User: How can a small helical binder grip a site made mostly of loops, where exposed backbone needs hydrogen-bond partners and proline and aromatic rings offer nonpolar surface? The target is a bacterial HIT family protein.

Target sequence: MKTFGNFDPRSIVAEDDLFTLIWDKYPVSPGHLLIVVKRPVARFQELTDNERSRLMHWMAWSTDHLYSTLQPKPDGINFGLNDGEAAGQTVGQLHFHMIPRYRGDAPDPRGGVRFVLPERARYW

Starting minibinder: SQRKILKGRVEFGKRFLKQIAPPQTFFALRGYIESILEQVDPKDKELKAAAEELMAALEKAEAEFEAAQ

Modelled complex:
């Protein structure tokens, strides 16, 4: 399984015994961060109950962190996980995306995560 | 196109930089610009120069922030 390997220390936002939070190397927006599981597991169903609970904690923590420390402040956040190759998983080590959004960063932000299938995303 | 997307990211980065503050934001924007520079076609001199100018403007803003501490 392809993993993240060693992180650049400057990219580490926070960590604990189960997760490392890093700035994404290929951010789609300023402040795009990843919540990376330390254990070498690929799929969401492989996480333990403790890991799932801690992931929720880090999602909440990351939300507060992004809104409180970034200036300009994000106007929204897309949350996401690419679980499996069919969903676009390329690095096999499970990592959850926190993507800050800023007013004007896209001409029409409607649909959000629906655009993982761009020809099917619109319902309007 | 890839060029149109990257040009849009450079323009957004410029607007972002006008409002930028504290050190965490400088790191976030730096990573964003570095990713643009990695993806720009090196033969596209105009877009490459625009992305490099944005990085230089970030570095100037960082230096001014640090000097004001």
């Amino acid at each position: 399984m392809k993993t993240f390997g060693n992180f650049d220390p400057r990219s580490i936002v926070a960590e604990d015994d189960l997760f490392t939070l890093i700035w994404d190397k290929y951010p789609v927006s300023p402040g795009h961060l990843l919540i990376v599981v330390k254990r070498p597991v690929a799929r969401f169903q492989e996480l333990t109950d403790n890991e799932r609970s801690r992931l929720m904690h880090w999602m909440a923590w990351s939300t507060d962190h992004l809104y409180s420390t970034l200036q300009p402040k994000p106007d929204g956040i897309n949350f996401g996980l690419n679980d499996g190759e069919a969903a676009g998983q390329t690095v096999g080590q499970l990592h959850f995306h926190m993507i800050p959004r800023y007013r004007g960063d896209a001409p029409d932000p409607r649909g959000g995560v629906r655009f993982v299938l761009p020809e099917r995303a619109r319902y309007w | 196109s890839q060029r149109k997307i990257l040009k849009g990211r450079v323009e957004f980065g410029k607007r972002f930089l006008k409002q930028i503050a504290p050190p965490q934001t400088f790191f976030a924007l730096r990573g964003y610009i570095e990713s643009i520079l990695e993806q720009v076609d090196p033969k596209d001199k105009e877009l490459k120069a625009a992305a490099e100018e944005l990085m230089a403007a970030l570095e100037k803003a960082e230096a001014e922030f640090e000097a004001a501490q």

Reply: The binder starts with F12 and F16, on its first helix, against target P30 and Y102. Its loop residue A21 makes a backbone hydrogen bond with target Q71, and its second helix runs from target T69 past P30 to Y26. The structures and binding effects here are model predictions, so experiments might show something different.

User: What does A28V do in the second helix?

Reply: The predicted effect is positive. Alanine touches only target P30, whereas valine also reaches W23 and G31, probably filling spare room with its extra methyl groups. Binder Q24 and S35 lose their contacts with target T69 and P27, respectively, but this mutant becomes the running best.

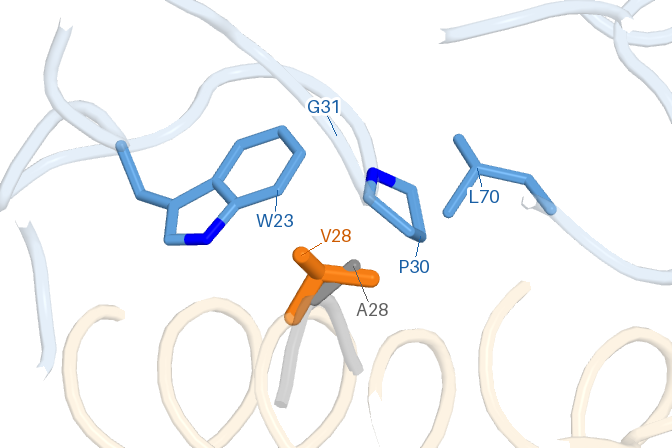
A28V beside target W23, P30, G31 and L70, with the old side chain gray, the new one orange and target residues blue. Throughout, dashed lines are the polar contacts of just the one model drawn; the text counts only contacts that most of the models share.

User: And T25S, a turn earlier?

Reply: Predicted affinity increases greatly. Both side chains hydrogen-bond to the backbone of target Q71. With serine, binder P23 and Q24 also settle against target T69, and Q24 forms a backbone hydrogen bond with it. Removing threonine's methyl may let the helix sit closer while preserving the hydroxyl. The running best now carries A28V and T25S.

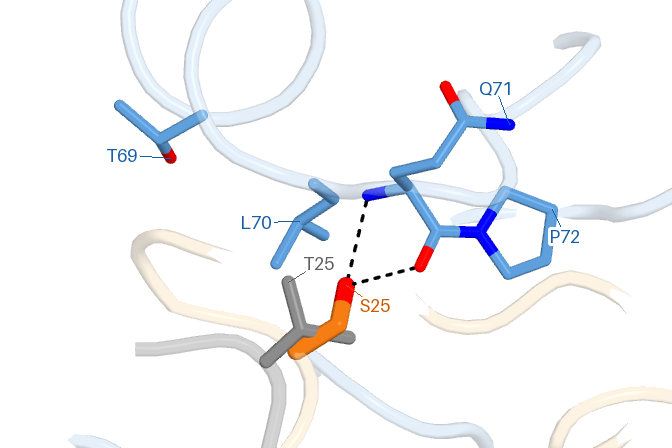
T25S with target T69, L70, Q71 and P72.

User: What if V28A restores the original alanine?

Reply: That is predicted to diminish binding sharply. Valine touches target W23, P30, G31 and L70, while alanine retains only P30, and the neighboring hold on target T69 loosens. Valine's bulk appears to matter with binder S25 present too, and it stays.

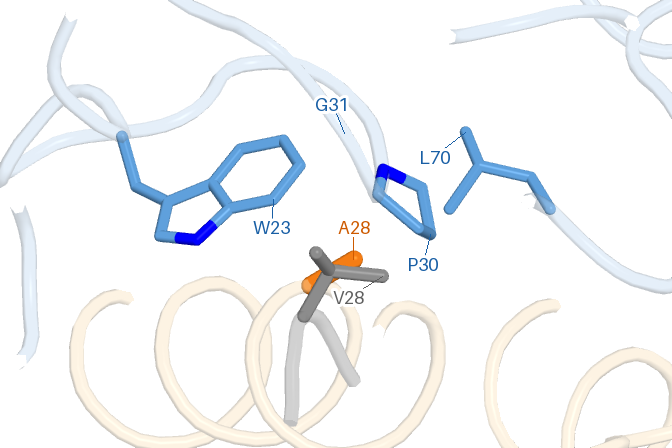
V28A near target W23, P30, G31 and L70.

User: How does F16L fare in the first helix?

Reply: Its predicted effect is strongly negative. Leucine meets the same target residues, P30, P72 and Y102, though binder P23 loses its contact with target T69 and binder Q24 its backbone bond there. A broad, flat ring may fit the prolines and tyrosine better, helping to seat the whole binder. Phenylalanine is kept.

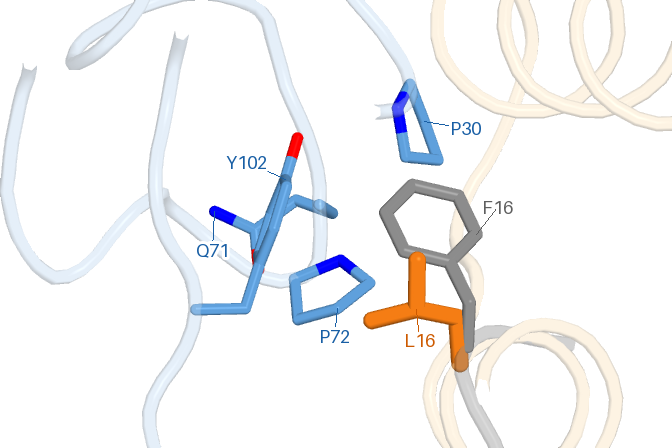
F16L among target P30, Q71, P72 and Y102.

User: What about Q39M, far along the second helix?

Reply: Predicted affinity is essentially unchanged. Glutamine only grazes target Y26, and methionine finds no lasting partner, so little seems at stake. The running best stands.

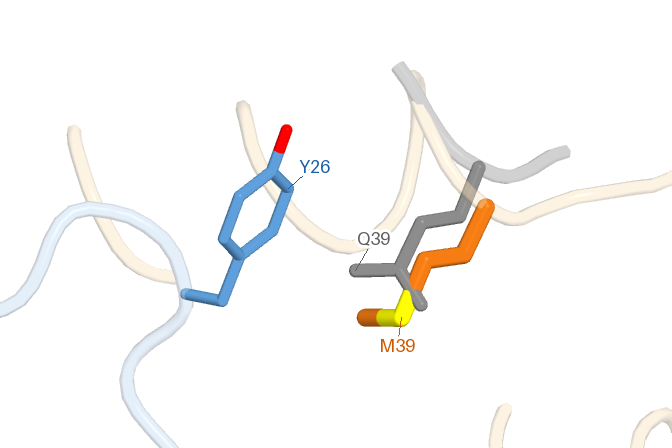
Q39M and target Y26.

User: And P23Q, where that helix begins?

Reply: Predicted affinity decreases steeply. Proline rests against target T69, but glutamine makes no stable contact. Binder Q24 also loses its packing and backbone bond with that threonine, while gaining contact with target W23. Proline, which stays, may help shape the start of the helix through its rigid ring.

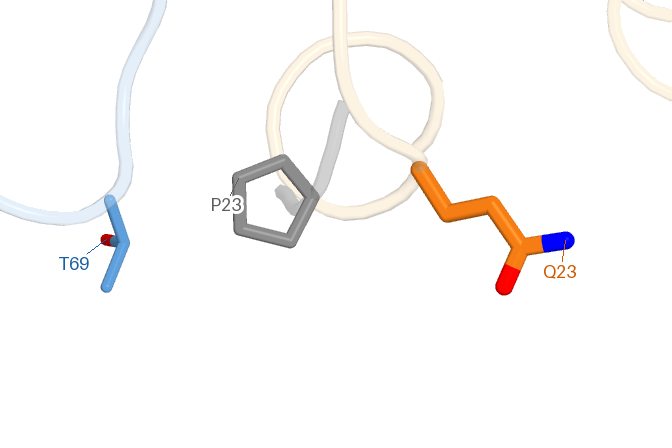
P23Q beside target T69.

User: What happens with P22S in the adjoining loop?

Reply: This edit is predicted to boost binding. Proline only brushes target T69, whereas serine hydrogen-bonds to the backbones of target T69 and Q71 and lies against Q71. Binder Q24 gains contact with target W23 and L70 but gives up its backbone bond to T69. Binder P23 and Y32 also lose target T69 and P27, respectively. The new bonds and packing apparently outweigh those losses, and P22S joins the running best.

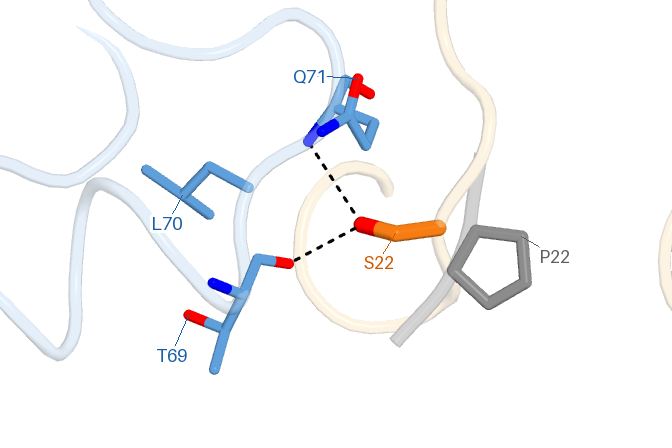
P22S with target T69, L70 and Q71.

User: What does S25E do to that design?

Reply: The predicted effect is negative, and large. Glutamate still bonds to the backbone of target Q71 and adds packing on L70 and Q71. However, binder R15, A21 and S22 lose their hydrogen bonds to target G104, Q71 and T69, respectively. The longer, charged side chain probably disturbs a close fit, and serine remains.

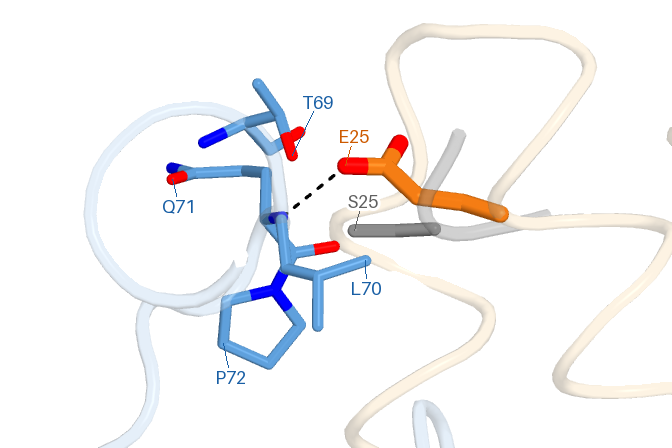
S25E beside target T69, L70, Q71 and P72.

User: How about E38D, in the second helix?

Reply: The predicted effect is neutral. Glutamate hydrogen-bonds to target Y26, which the shorter aspartate hardly reaches. That suggests the bond contributes little, perhaps because water competes for it. The edit is not carried forward.

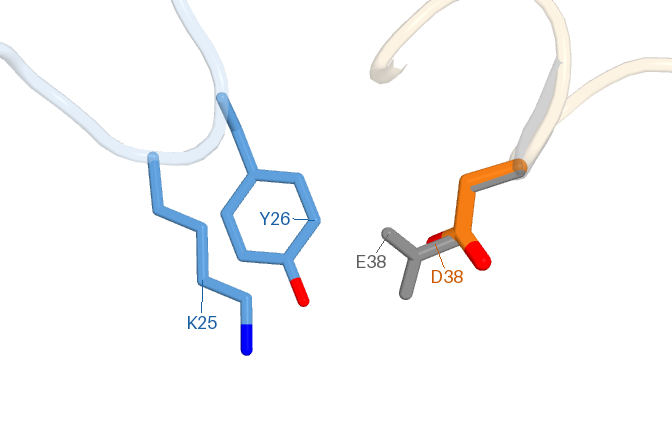
E38D near target K25 and Y26.

User: What does S25Q give?

Reply: Predicted affinity decreases greatly. Serine bonds to the backbone of target Q71, but this mutant has no reliably modelled placement, so its contacts cannot be read. Since glutamine is uncharged, the results at this position point to size more than charge. The running best keeps serine.

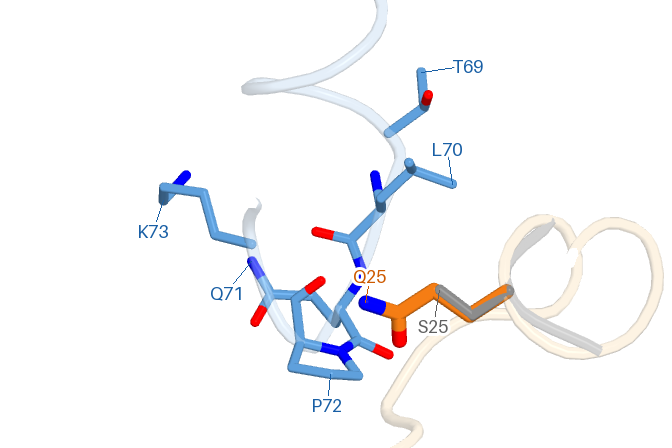
S25Q laid onto the earlier design's pose, with target T69, L70, Q71, P72 and K73.

User: And S22Y in the loop?

Reply: It is predicted to diminish binding. Tyrosine lies against target T69, L70 and Q71 but lacks serine's hydrogen bonds to the target backbone. Added surface seems a poor substitute for a well-placed small hydroxyl, so serine stays.

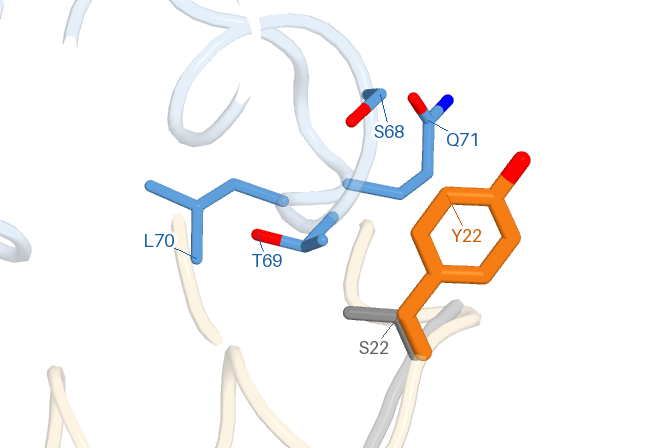
S22Y alongside target S68, T69, L70 and Q71.

User: What comes of E38I?

Reply: Predicted affinity stays about level. Isoleucine replaces the hydrogen bond to target Y26 with nonpolar contact. As with aspartate, the position seems tolerant, and the running best is unchanged.

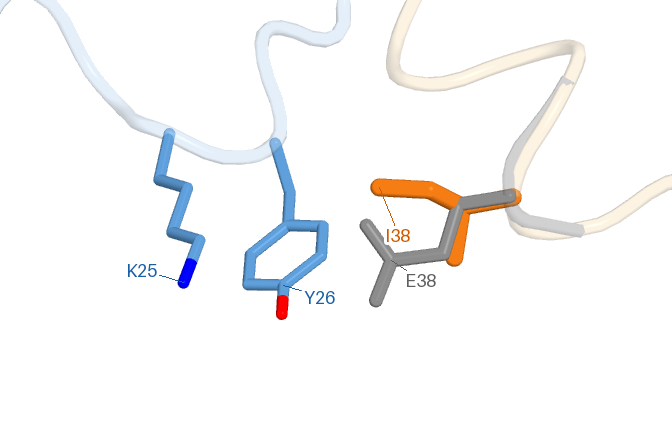
E38I with target K25 and Y26.

User: What does Q39M do now that the binder carries S22?

Reply: Again, the predicted effect is neutral. Neither side chain holds a contact with the target. Binder F27 loses touch with target R10 at no evident cost, and glutamine is retained.

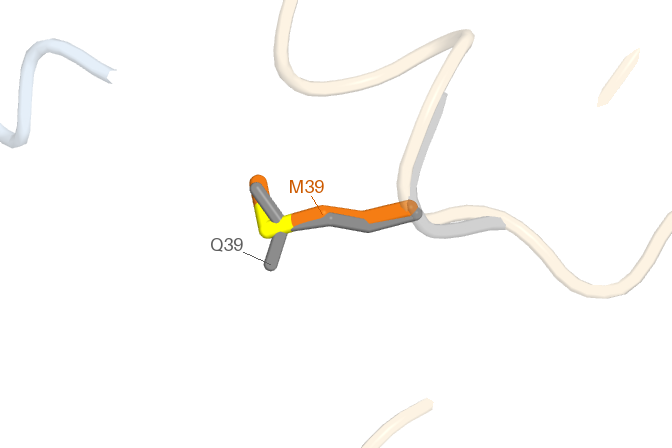
Q39M, with no target residue close enough to be drawn.

User: And Q24E, early in the second helix?

Reply: It is predicted to leave binding much the same. Glutamine touches target W23, T69 and L70, and the similarly shaped glutamate keeps W23 and L70. Shape may count for more than charge here. The edit is not adopted.

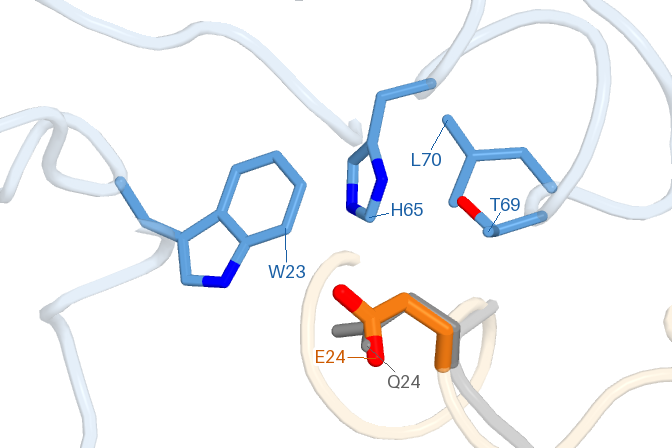
Q24E among target W23, H65, T69 and L70.

User: How does the loop edit I20M turn out?

Reply: It is predicted to diminish binding substantially. Both residues merely skim target Q71 and P72, so the contacts do not explain the result. Branched isoleucine might support the loop's shape better than flexible methionine, and it remains in place.

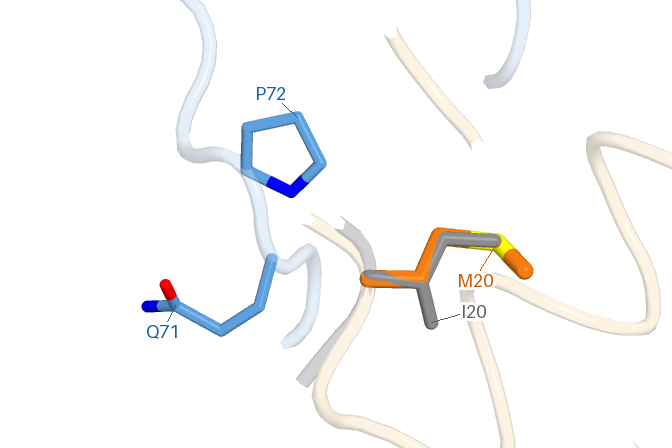
I20M near target Q71 and P72.

User: What about F27W in the second helix?

Reply: Predicted affinity hardly moves. Either ring lies against target R10 and W23, and the larger one finds no new partner. Phenylalanine stays.

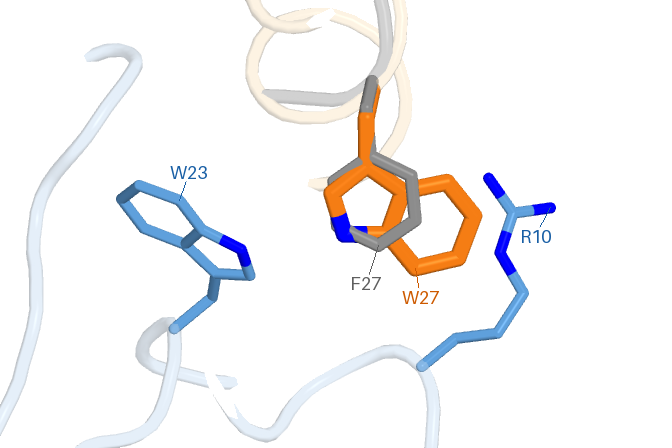
F27W beside target R10 and W23.

User: Which design is best overall?

Reply: The mutant combining P22S, T25S and A28V has far higher predicted affinity than the start, and its interface is modelled with confidence.

Its sequence: SQRKILKGRVEFGKRFLKQIASPQSFFVLRGYIESILEQVDPKDKELKAAAEELMAALEKAEAEFEAAQ

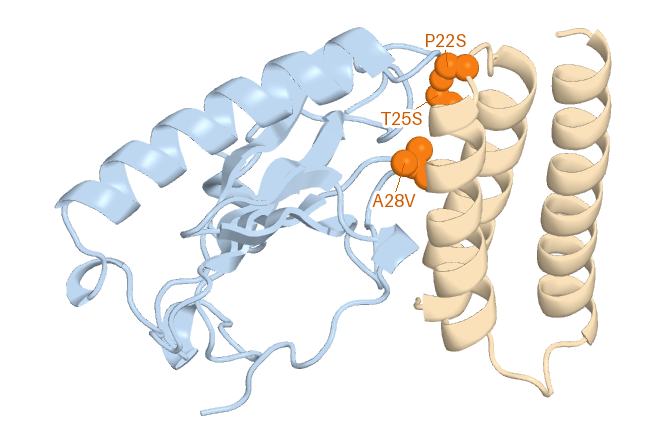
The whole final complex, with the target pale blue, the binder pale orange and the side chains from P22S, T25S and A28V as orange spheres.

User: What does this target want from a binder?

Reply: The predictions favor small hydrogen-bonding side chains facing the target backbone from T69 to Q71: serine at binder positions 22 and 25, alongside the backbone bond from binder A21. Around target P30 they favor nonpolar bulk, with valine at binder position 28 and phenylalanine at 16. Binder F12 and Y32 also cover that patch, though no edit tests them.

They disfavor larger side chains at binder position 25, tyrosine at 22, alanine at 28 and leucine at 16, as well as methionine for I20 or glutamine for P23, residues that may shape the turn between the helices. Binder positions 24, 27, 38 and 39 tolerate the edits tried, with no predicted gain.